Fitting an antibody to a helical face of CbiX

Exposed helices pose an awkward chemical problem: their hydrophobic side chains lie among charged and polar ones, so a binder must cover the former without stranding the latter away from water. The site on the bacterial cobalamin biosynthesis protein CbiX offered such a mixture, along a helical stretch and an adjoining loop. All structures and binding effects described here were computed, not measured.

Target sequence: MARALIIVDHGSRRPEAHAHLLWIAEQVRQRAPELGVYVAHMELAEPSIDTAIDSCVKDGASEIQVHPLFLVPGHHLTQDIPALIQRSSERHPGVRIRMTDAVGSVADLADLILRTL

Starting antibody Fv: VH: DVQLQESGPSLVKPSQTLSLTCSVTGDSFKTFGWSWIRKFPGNRLEYMGYVSAKGKTKYNPSLKSRISITRDTSKNQYYLDLNSVTTEDTATYYCANYPLTYWGQGTLVTVSA VL: DIVLTQSPATLSVTPGNSVSLSCRASQSIDMYLHWYQQKSHESPRLLIKAAVLRDSGIPSRFSGSGSGTDFTLSINSVETEDFGMYFCQQSLKPIKTFGGGTKLEIK

Structure prediction before any mutation:
């Protein structure tokens, strides 16, 4: 059974934002090599979440988790991603697609901030 | 800070097994996988393989059944075994973390009769 | 296998001038391309990660660009400490591959 993780940011026209997300994805793969790790953007850059989900399915994933790399809740977290996941589940029956908690809601965030001092 | 140090023999005879140790300090969360890389005379770099933080390995197909990478997490040590060496295995051997951001200093291993 | 082809093999430059080093991938690797510097008697040092991101502590005269198959490392106003070998490396696949290197030497 193949599991995939899609790490999602807001998106940016600057290539450095895409590159940074790819670097984060590489760090995640190092720690969990059994996961297929993908990136996506809500807007302004490729791939979109829809494209990333299609890639996961093409690569054989039966479970997909969408992780919002957002610090605070907003329209994307509360409405856009959930709606997109619903539509994508209808397009891919037999594949379980879920949203994880956003990075900003993890309990360890304070510890991470302190490590930057 | 993470620091790596390779150790082992500098001379190995053909047909023997080359065995190296990578000693790691500063990885208090044990979150990294670890890689072995070698640099041949002539400056060609070859990624040999890795062992993940969870003990999973993957090897360069060019080395096939000759290579083994193992670990002792209680000692923060990672090991390279390369069987049946020839003079073509003469190289400087490096250990590094999986994404290749921290590297050891390298150890030259000469394979010669 | 993802083959990385670096050019030129050797680049001679007078300090103060600017240079560009090329890395071409045999298939698209998105921005999973990294640049390393290796000086004589030292281990490789990461310069640029993910095609365009300078690693911590790397001087701003180094920059990277490209995506897909064509990548460039630029060094603006080369300094004497910059001479040595430069390698590109792909991380799209779990088994990494390196380019053959470009030697940057004093003209």

H: and L: mark the binder's heavy and light chains, each numbered sequentially, and residues without a prefix belong to the target. Each candidate was made from, and compared with, the parent: the best design up to that point, initially the starting Fv.

Candidate 1 combined H:K54R, H:T101N and L:M31F. H:K54 had formed a salt bridge with E34, H:T101 had rested against W23, and L:M31 had lain across P15, H18, A19 and L22. Predicted affinity was far lower, and the parent stayed. The complex could not be modelled reliably. A rigid ring may have fitted less well than flexible methionine, though any of the edits could have been responsible.

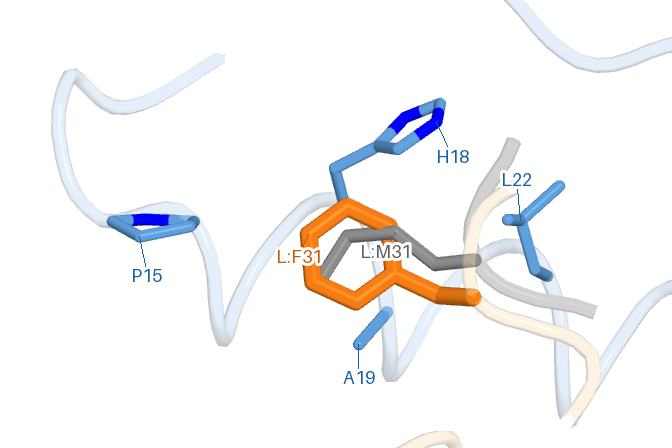
L:M31F beside P15, H18, A19 and L22, with the old side chain gray, the new one orange and target residues blue. These views use one predicted model apiece and draw its polar contacts as dashes; the text goes by what most predictions agree on, which may be fewer bonds.

Candidate 2 carried H:G33R, L:V52E and L:L53D. H:G33 had only grazed Q30, while in CDR-L2, L:V52 had touched E16 and L:L53 had covered E16, A19 and H20. A large predicted loss ruled it out. No dependable structure emerged, but two new carboxylates near E16 plausibly traded hydrophobic contact for repulsion.

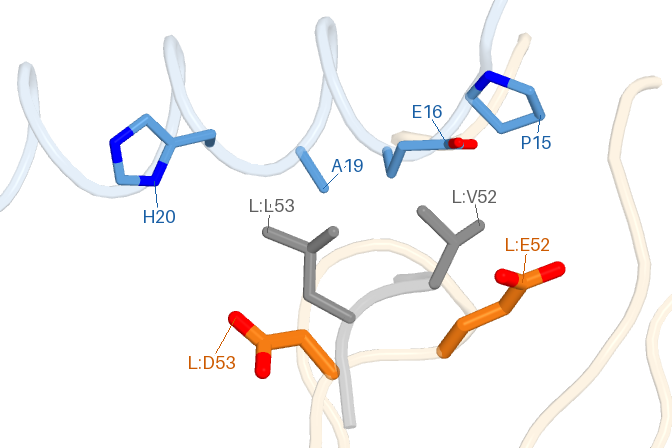
L:L53D and L:V52E with P15, E16, A19 and H20.

Candidate 3 paired H:G33R with H:S52K, replacing the glycine near Q30 and the CDR-H2 serine that met P33. It came out far behind in the prediction and was dropped. Its placement was uncertain; perhaps two long, positive side chains were hard to accommodate beside an uncharged glutamine and proline.

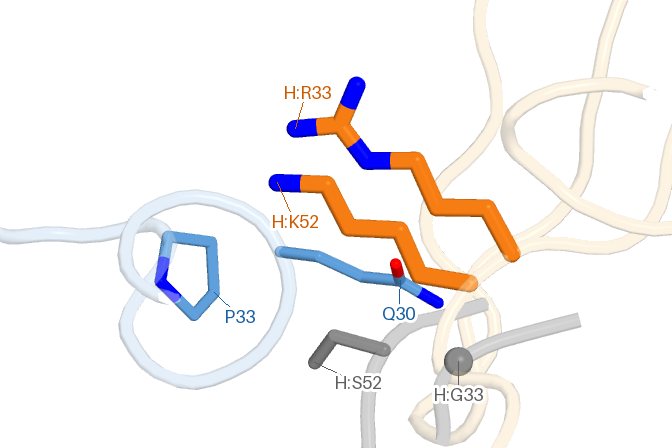
H:G33R and H:S52K near Q30 and P33.

Candidate 4 introduced H:T31V, H:Y98F and L:L53I. H:T31 had brushed Q30 and R31, H:Y98 had leaned on Q30, and L:L53 had contacted E16, A19 and H20. Together the edits were predicted to weaken binding greatly, so none was kept. Without a trustworthy model, it remained unclear whether the two lost hydroxyls or isoleucine's different branching mattered.

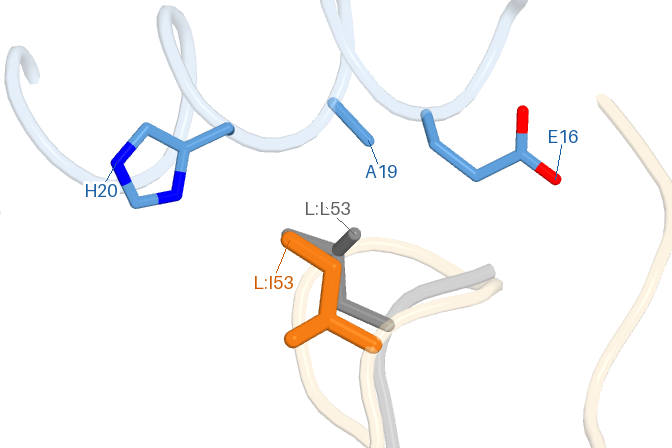
L:L53I alongside E16, A19 and H20.

Candidate 5 placed tyrosines through H:G33Y and L:M31Y, at the glycine skirting Q30 and the methionine spanning P15, H18, A19 and L22. It was a much poorer predicted binder and was set aside. No binding arrangement could be assigned with confidence. Both edits added bulk, making crowding a reasonable guess.

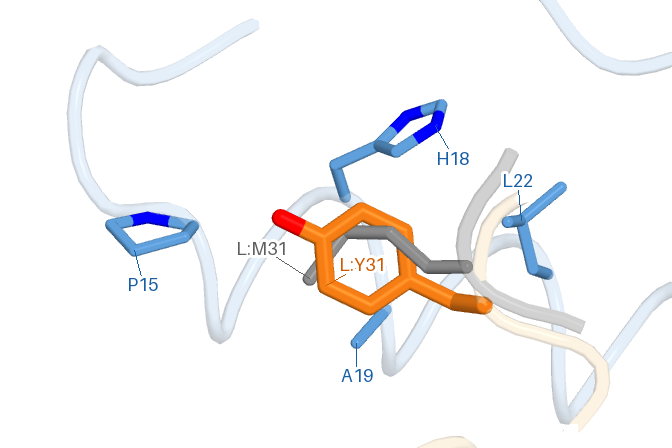
L:M31Y with P15, H18, A19 and L22.

Candidate 6 joined H:Y98L, at the CDR-H3 contact with Q30, to L:A50N, where alanine had faced A19. Predicted affinity was lower, and the parent was retained. H:L98 still met Q30, and L:N50 reached both A19 and W23. However, H:T101 and L:H34 lost W23, and the salt bridge from L:K96 to E26 disappeared. The larger asparagine may have disturbed the fit around the tryptophan.

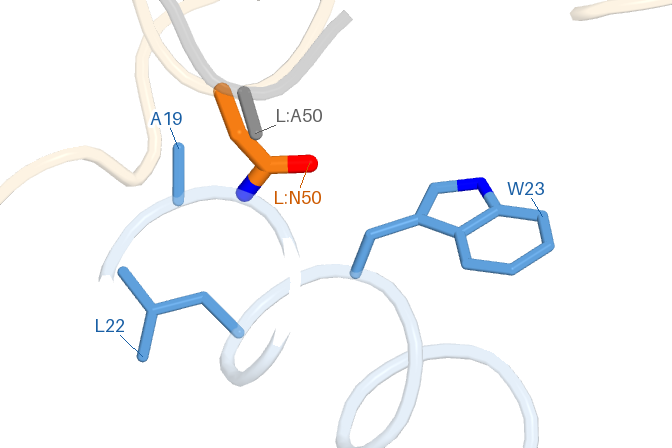
L:A50N next to A19, L22 and W23.

Candidate 7 contained L:D30K and L:V52L. L:D30 had hydrogen-bonded to H18 and touched L22, and L:V52 had sat against E16. The pair brought a large predicted loss and went no further. The modelled complex was too uncertain to read, but lysine cannot accept a hydrogen bond from histidine as aspartate can.

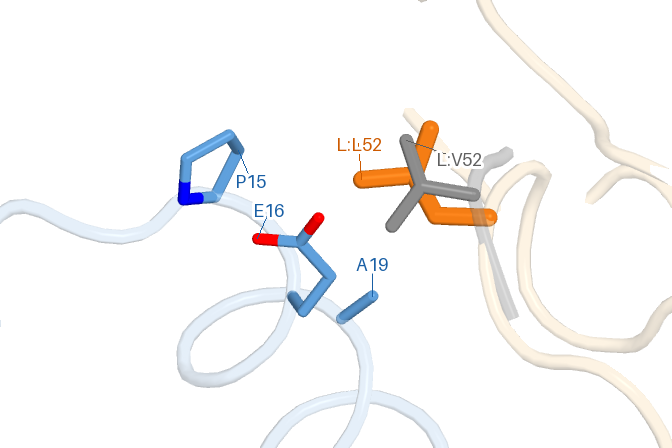
L:V52L near P15, E16 and A19.

Candidate 8 brought together H:F32N, H:S52F and L:Y32V, whose original residues had contacted Q30, P33 and L22, respectively. It came out ahead in the prediction and became the parent. H:N32 met R31, H:F52 covered Q30 and P33, and L:V32 kept L22. The salt bridges from H:K54 to E34 and L:K96 to E26 both vanished. Removing two aromatic rings may have let the surfaces settle together better, though no edit could be credited alone.

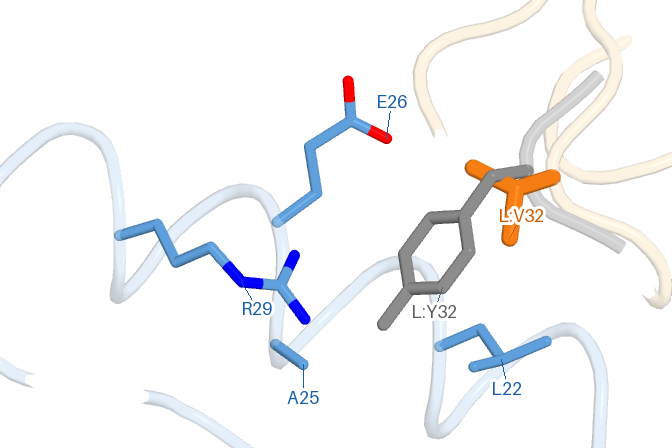
L:Y32V with L22, A25, E26 and R29.

Candidate 9 made the edits H:N32D and L:K49T. The asparagine had lain against R31, and the framework lysine against W23. Binding was predicted to be much weaker, leaving the parent in place. No credible geometry resulted. Aspartate might have complemented R31, but threonine lacked the long aliphatic stem that lysine can lay along a tryptophan ring.

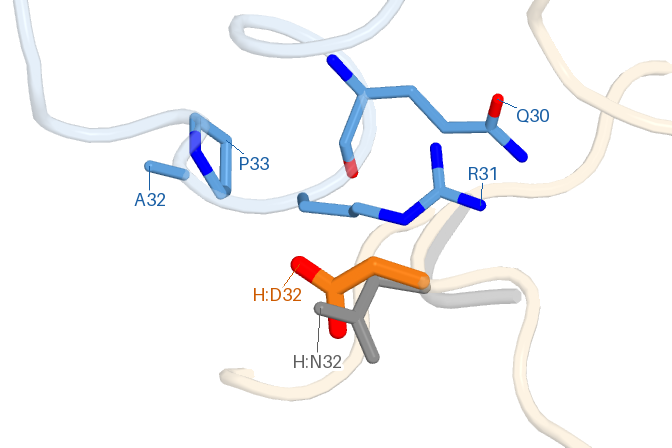
H:N32D, superposed on the parent's pose, with Q30, R31, A32 and P33.

Candidate 10 rewrote CDR-L1 with L:D30L, L:M31V and L:V32P. These positions had supplied, in order, the hydrogen bond to H18, contact with P15, H18 and A19, and contact with L22. The candidate fell far behind in the prediction and was discarded. Its contacts could not be established. Leucine could not keep the hydrogen bond, valine had less reach, and proline may have distorted the loop.

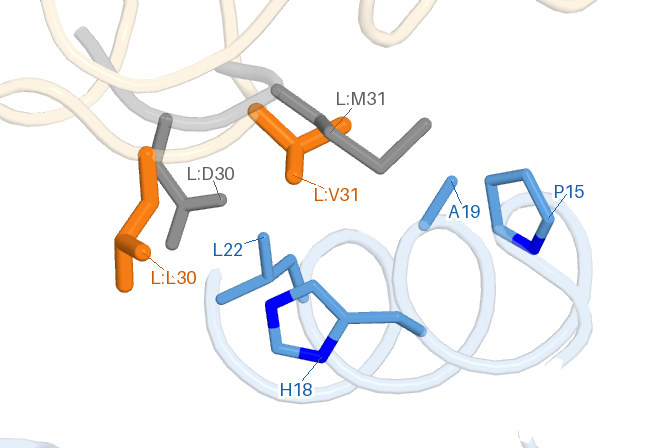
L:M31V and L:D30L beside P15, H18, A19 and L22.

Candidate 11 used L:D30F and L:K49F, replacing the partners of H18 and W23. Predicted affinity dropped sharply, and the parent stood. Phenylalanine could in principle stack with either ring, yet no convincing complex formed. As with the other replacements of L:D30, losing its hydrogen bond was one possible cause.

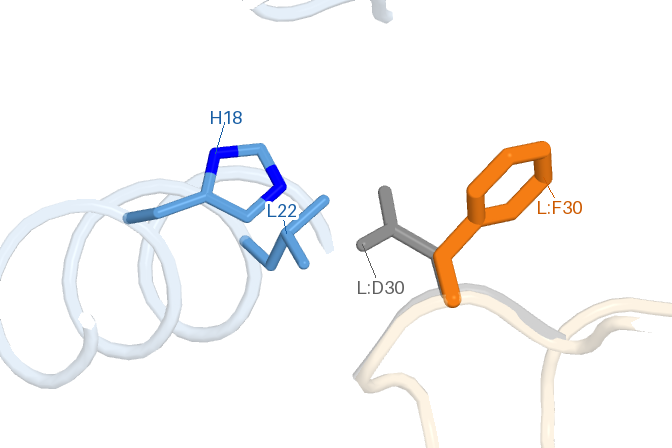
L:D30F, overlaid on the parent's pose, with H18 and L22.

Candidate 12 combined the reversion H:F52S with H:N97G. The phenylalanine had covered Q30 and P33, while the asparagine had hardly reached Q30. A predicted gain made this the new parent. H:S52 touched P33, and H:G97 had no lasting target contact. H:K54 regained its salt bridge with E34, and H:P99 shifted from Q30 to W23. Glycine may have let CDR-H3 reposition, while serine may have made room for the salt bridge.

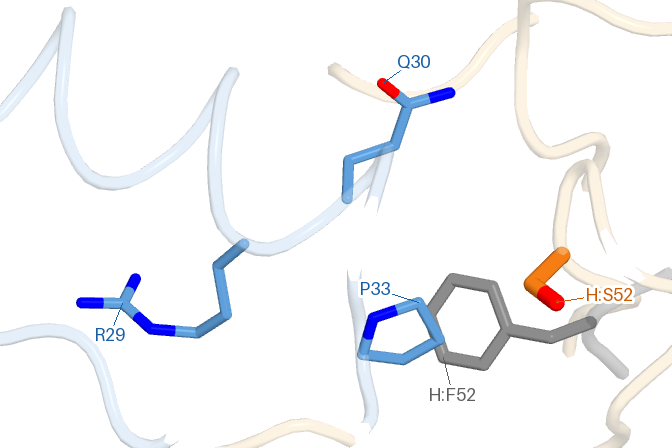
H:F52S near R29, Q30 and P33.

Candidate 13 carried L:M31L and L:S91D. The methionine had spanned P15, H18, A19 and L22, and the CDR-L3 serine had hydrogen-bonded to E26. This was a far poorer predicted binder, and the parent remained. With no reliable model, one could only infer that aspartate repelled E26 or that branched leucine fitted badly.

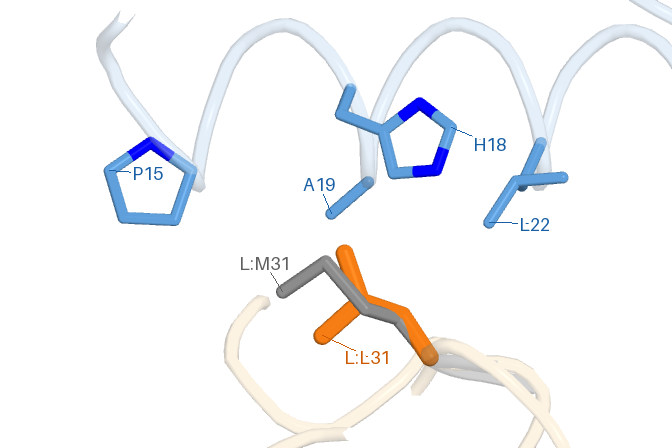
L:M31L with P15, H18, A19 and L22.

Candidate 14 restored two starting residues through H:N32F and L:V32Y. The asparagine had by then only skimmed R31, and the valine had contacted L22. The edits were predicted to weaken binding and were not adopted. H:F32 likewise skimmed R31, L:Y32 met L22, and H:P99 picked up Q30. These similar contacts did not explain the loss.

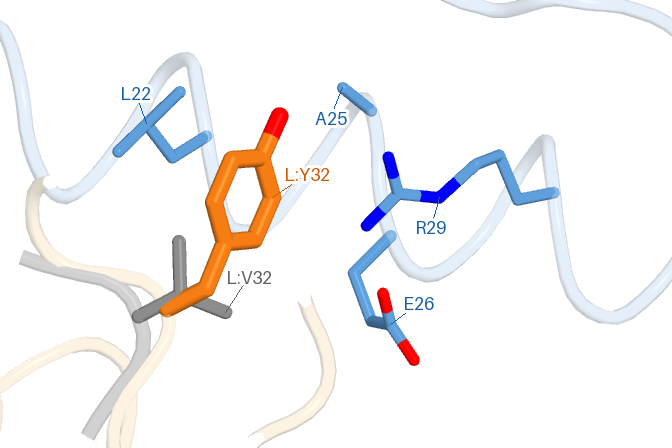
L:V32Y beside L22, A25, E26 and R29.

Candidate 15 paired H:G97N, at a glycine without persistent target contact, with L:V32Y, at the valine touching L22. It came out behind in the prediction, so the parent was kept. H:N97 grazed Q30, and L:Y32 retained L22 while adding a hydrogen bond to R29. But H:P99 left W23 and Q27 for Q30, and L:H34 lost its hydrogen bond to E26. The new bond apparently did not repay those losses. Both candidates restoring the tyrosine pointed toward valine here, although neither isolated it.

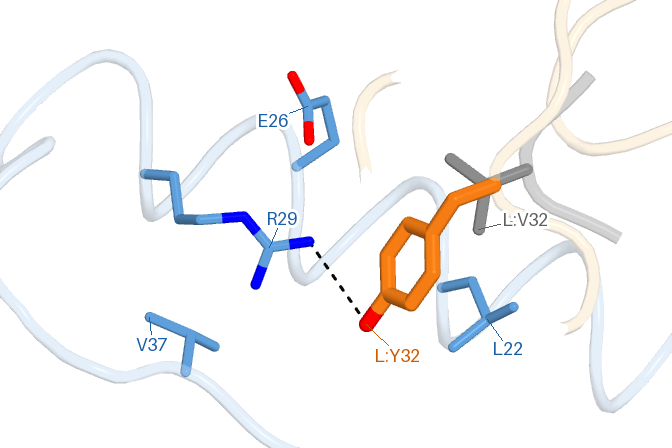
L:V32Y with L22, E26, R29 and V37.

The best design overall was candidate 12, which differed from the start by H:F32N, H:N97G and L:Y32V. Its predicted affinity was far higher than the starting Fv's, and its interface was modelled with moderate confidence.

Final sequences: VH: DVQLQESGPSLVKPSQTLSLTCSVTGDSFKTNGWSWIRKFPGNRLEYMGYVSAKGKTKYNPSLKSRISITRDTSKNQYYLDLNSVTTEDTATYYCAGYPLTYWGQGTLVTVSA VL: DIVLTQSPATLSVTPGNSVSLSCRASQSIDMVLHWYQQKSHESPRLLIKAAVLRDSGIPSRFSGSGSGTDFTLSINSVETEDFGMYFCQQSLKPIKTFGGGTKLEIK

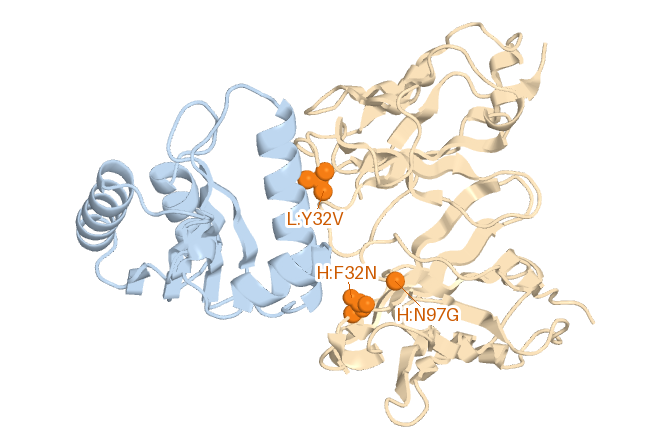
The whole final complex, with the target pale blue, the binder pale orange and side chains differing from the start as orange spheres.

The predictions favored a close, largely hydrophobic fit along the helix. Flexible L:M31 covered P15, H18, A19 and L22, compact L:V32 met L22, small L:A50 faced A19, and L:V52 and L:L53 lay against E16. W23 was surrounded by H:P99, H:T101, L:H34 and L:K49, while aromatic H:Y98 met Q30. The favored polar partners were an aspartate at L:D30 for H18, hydrogen-bonding side chains at L:H34 and L:S91 for E26, and a lysine at H:K54 for E34. Smaller residues were preferred at H:N32, H:G97 and L:V32, with H:S52 sufficient beside P33.

Because edits always came in groups, the warnings are tentative. The predictions argued against acids near E16 or E26, bulk at H:G33, and replacing L:D30, L:M31, L:K49 or L:L53. They also disfavored designs that gained a new contact while giving up existing ones with W23 and E26.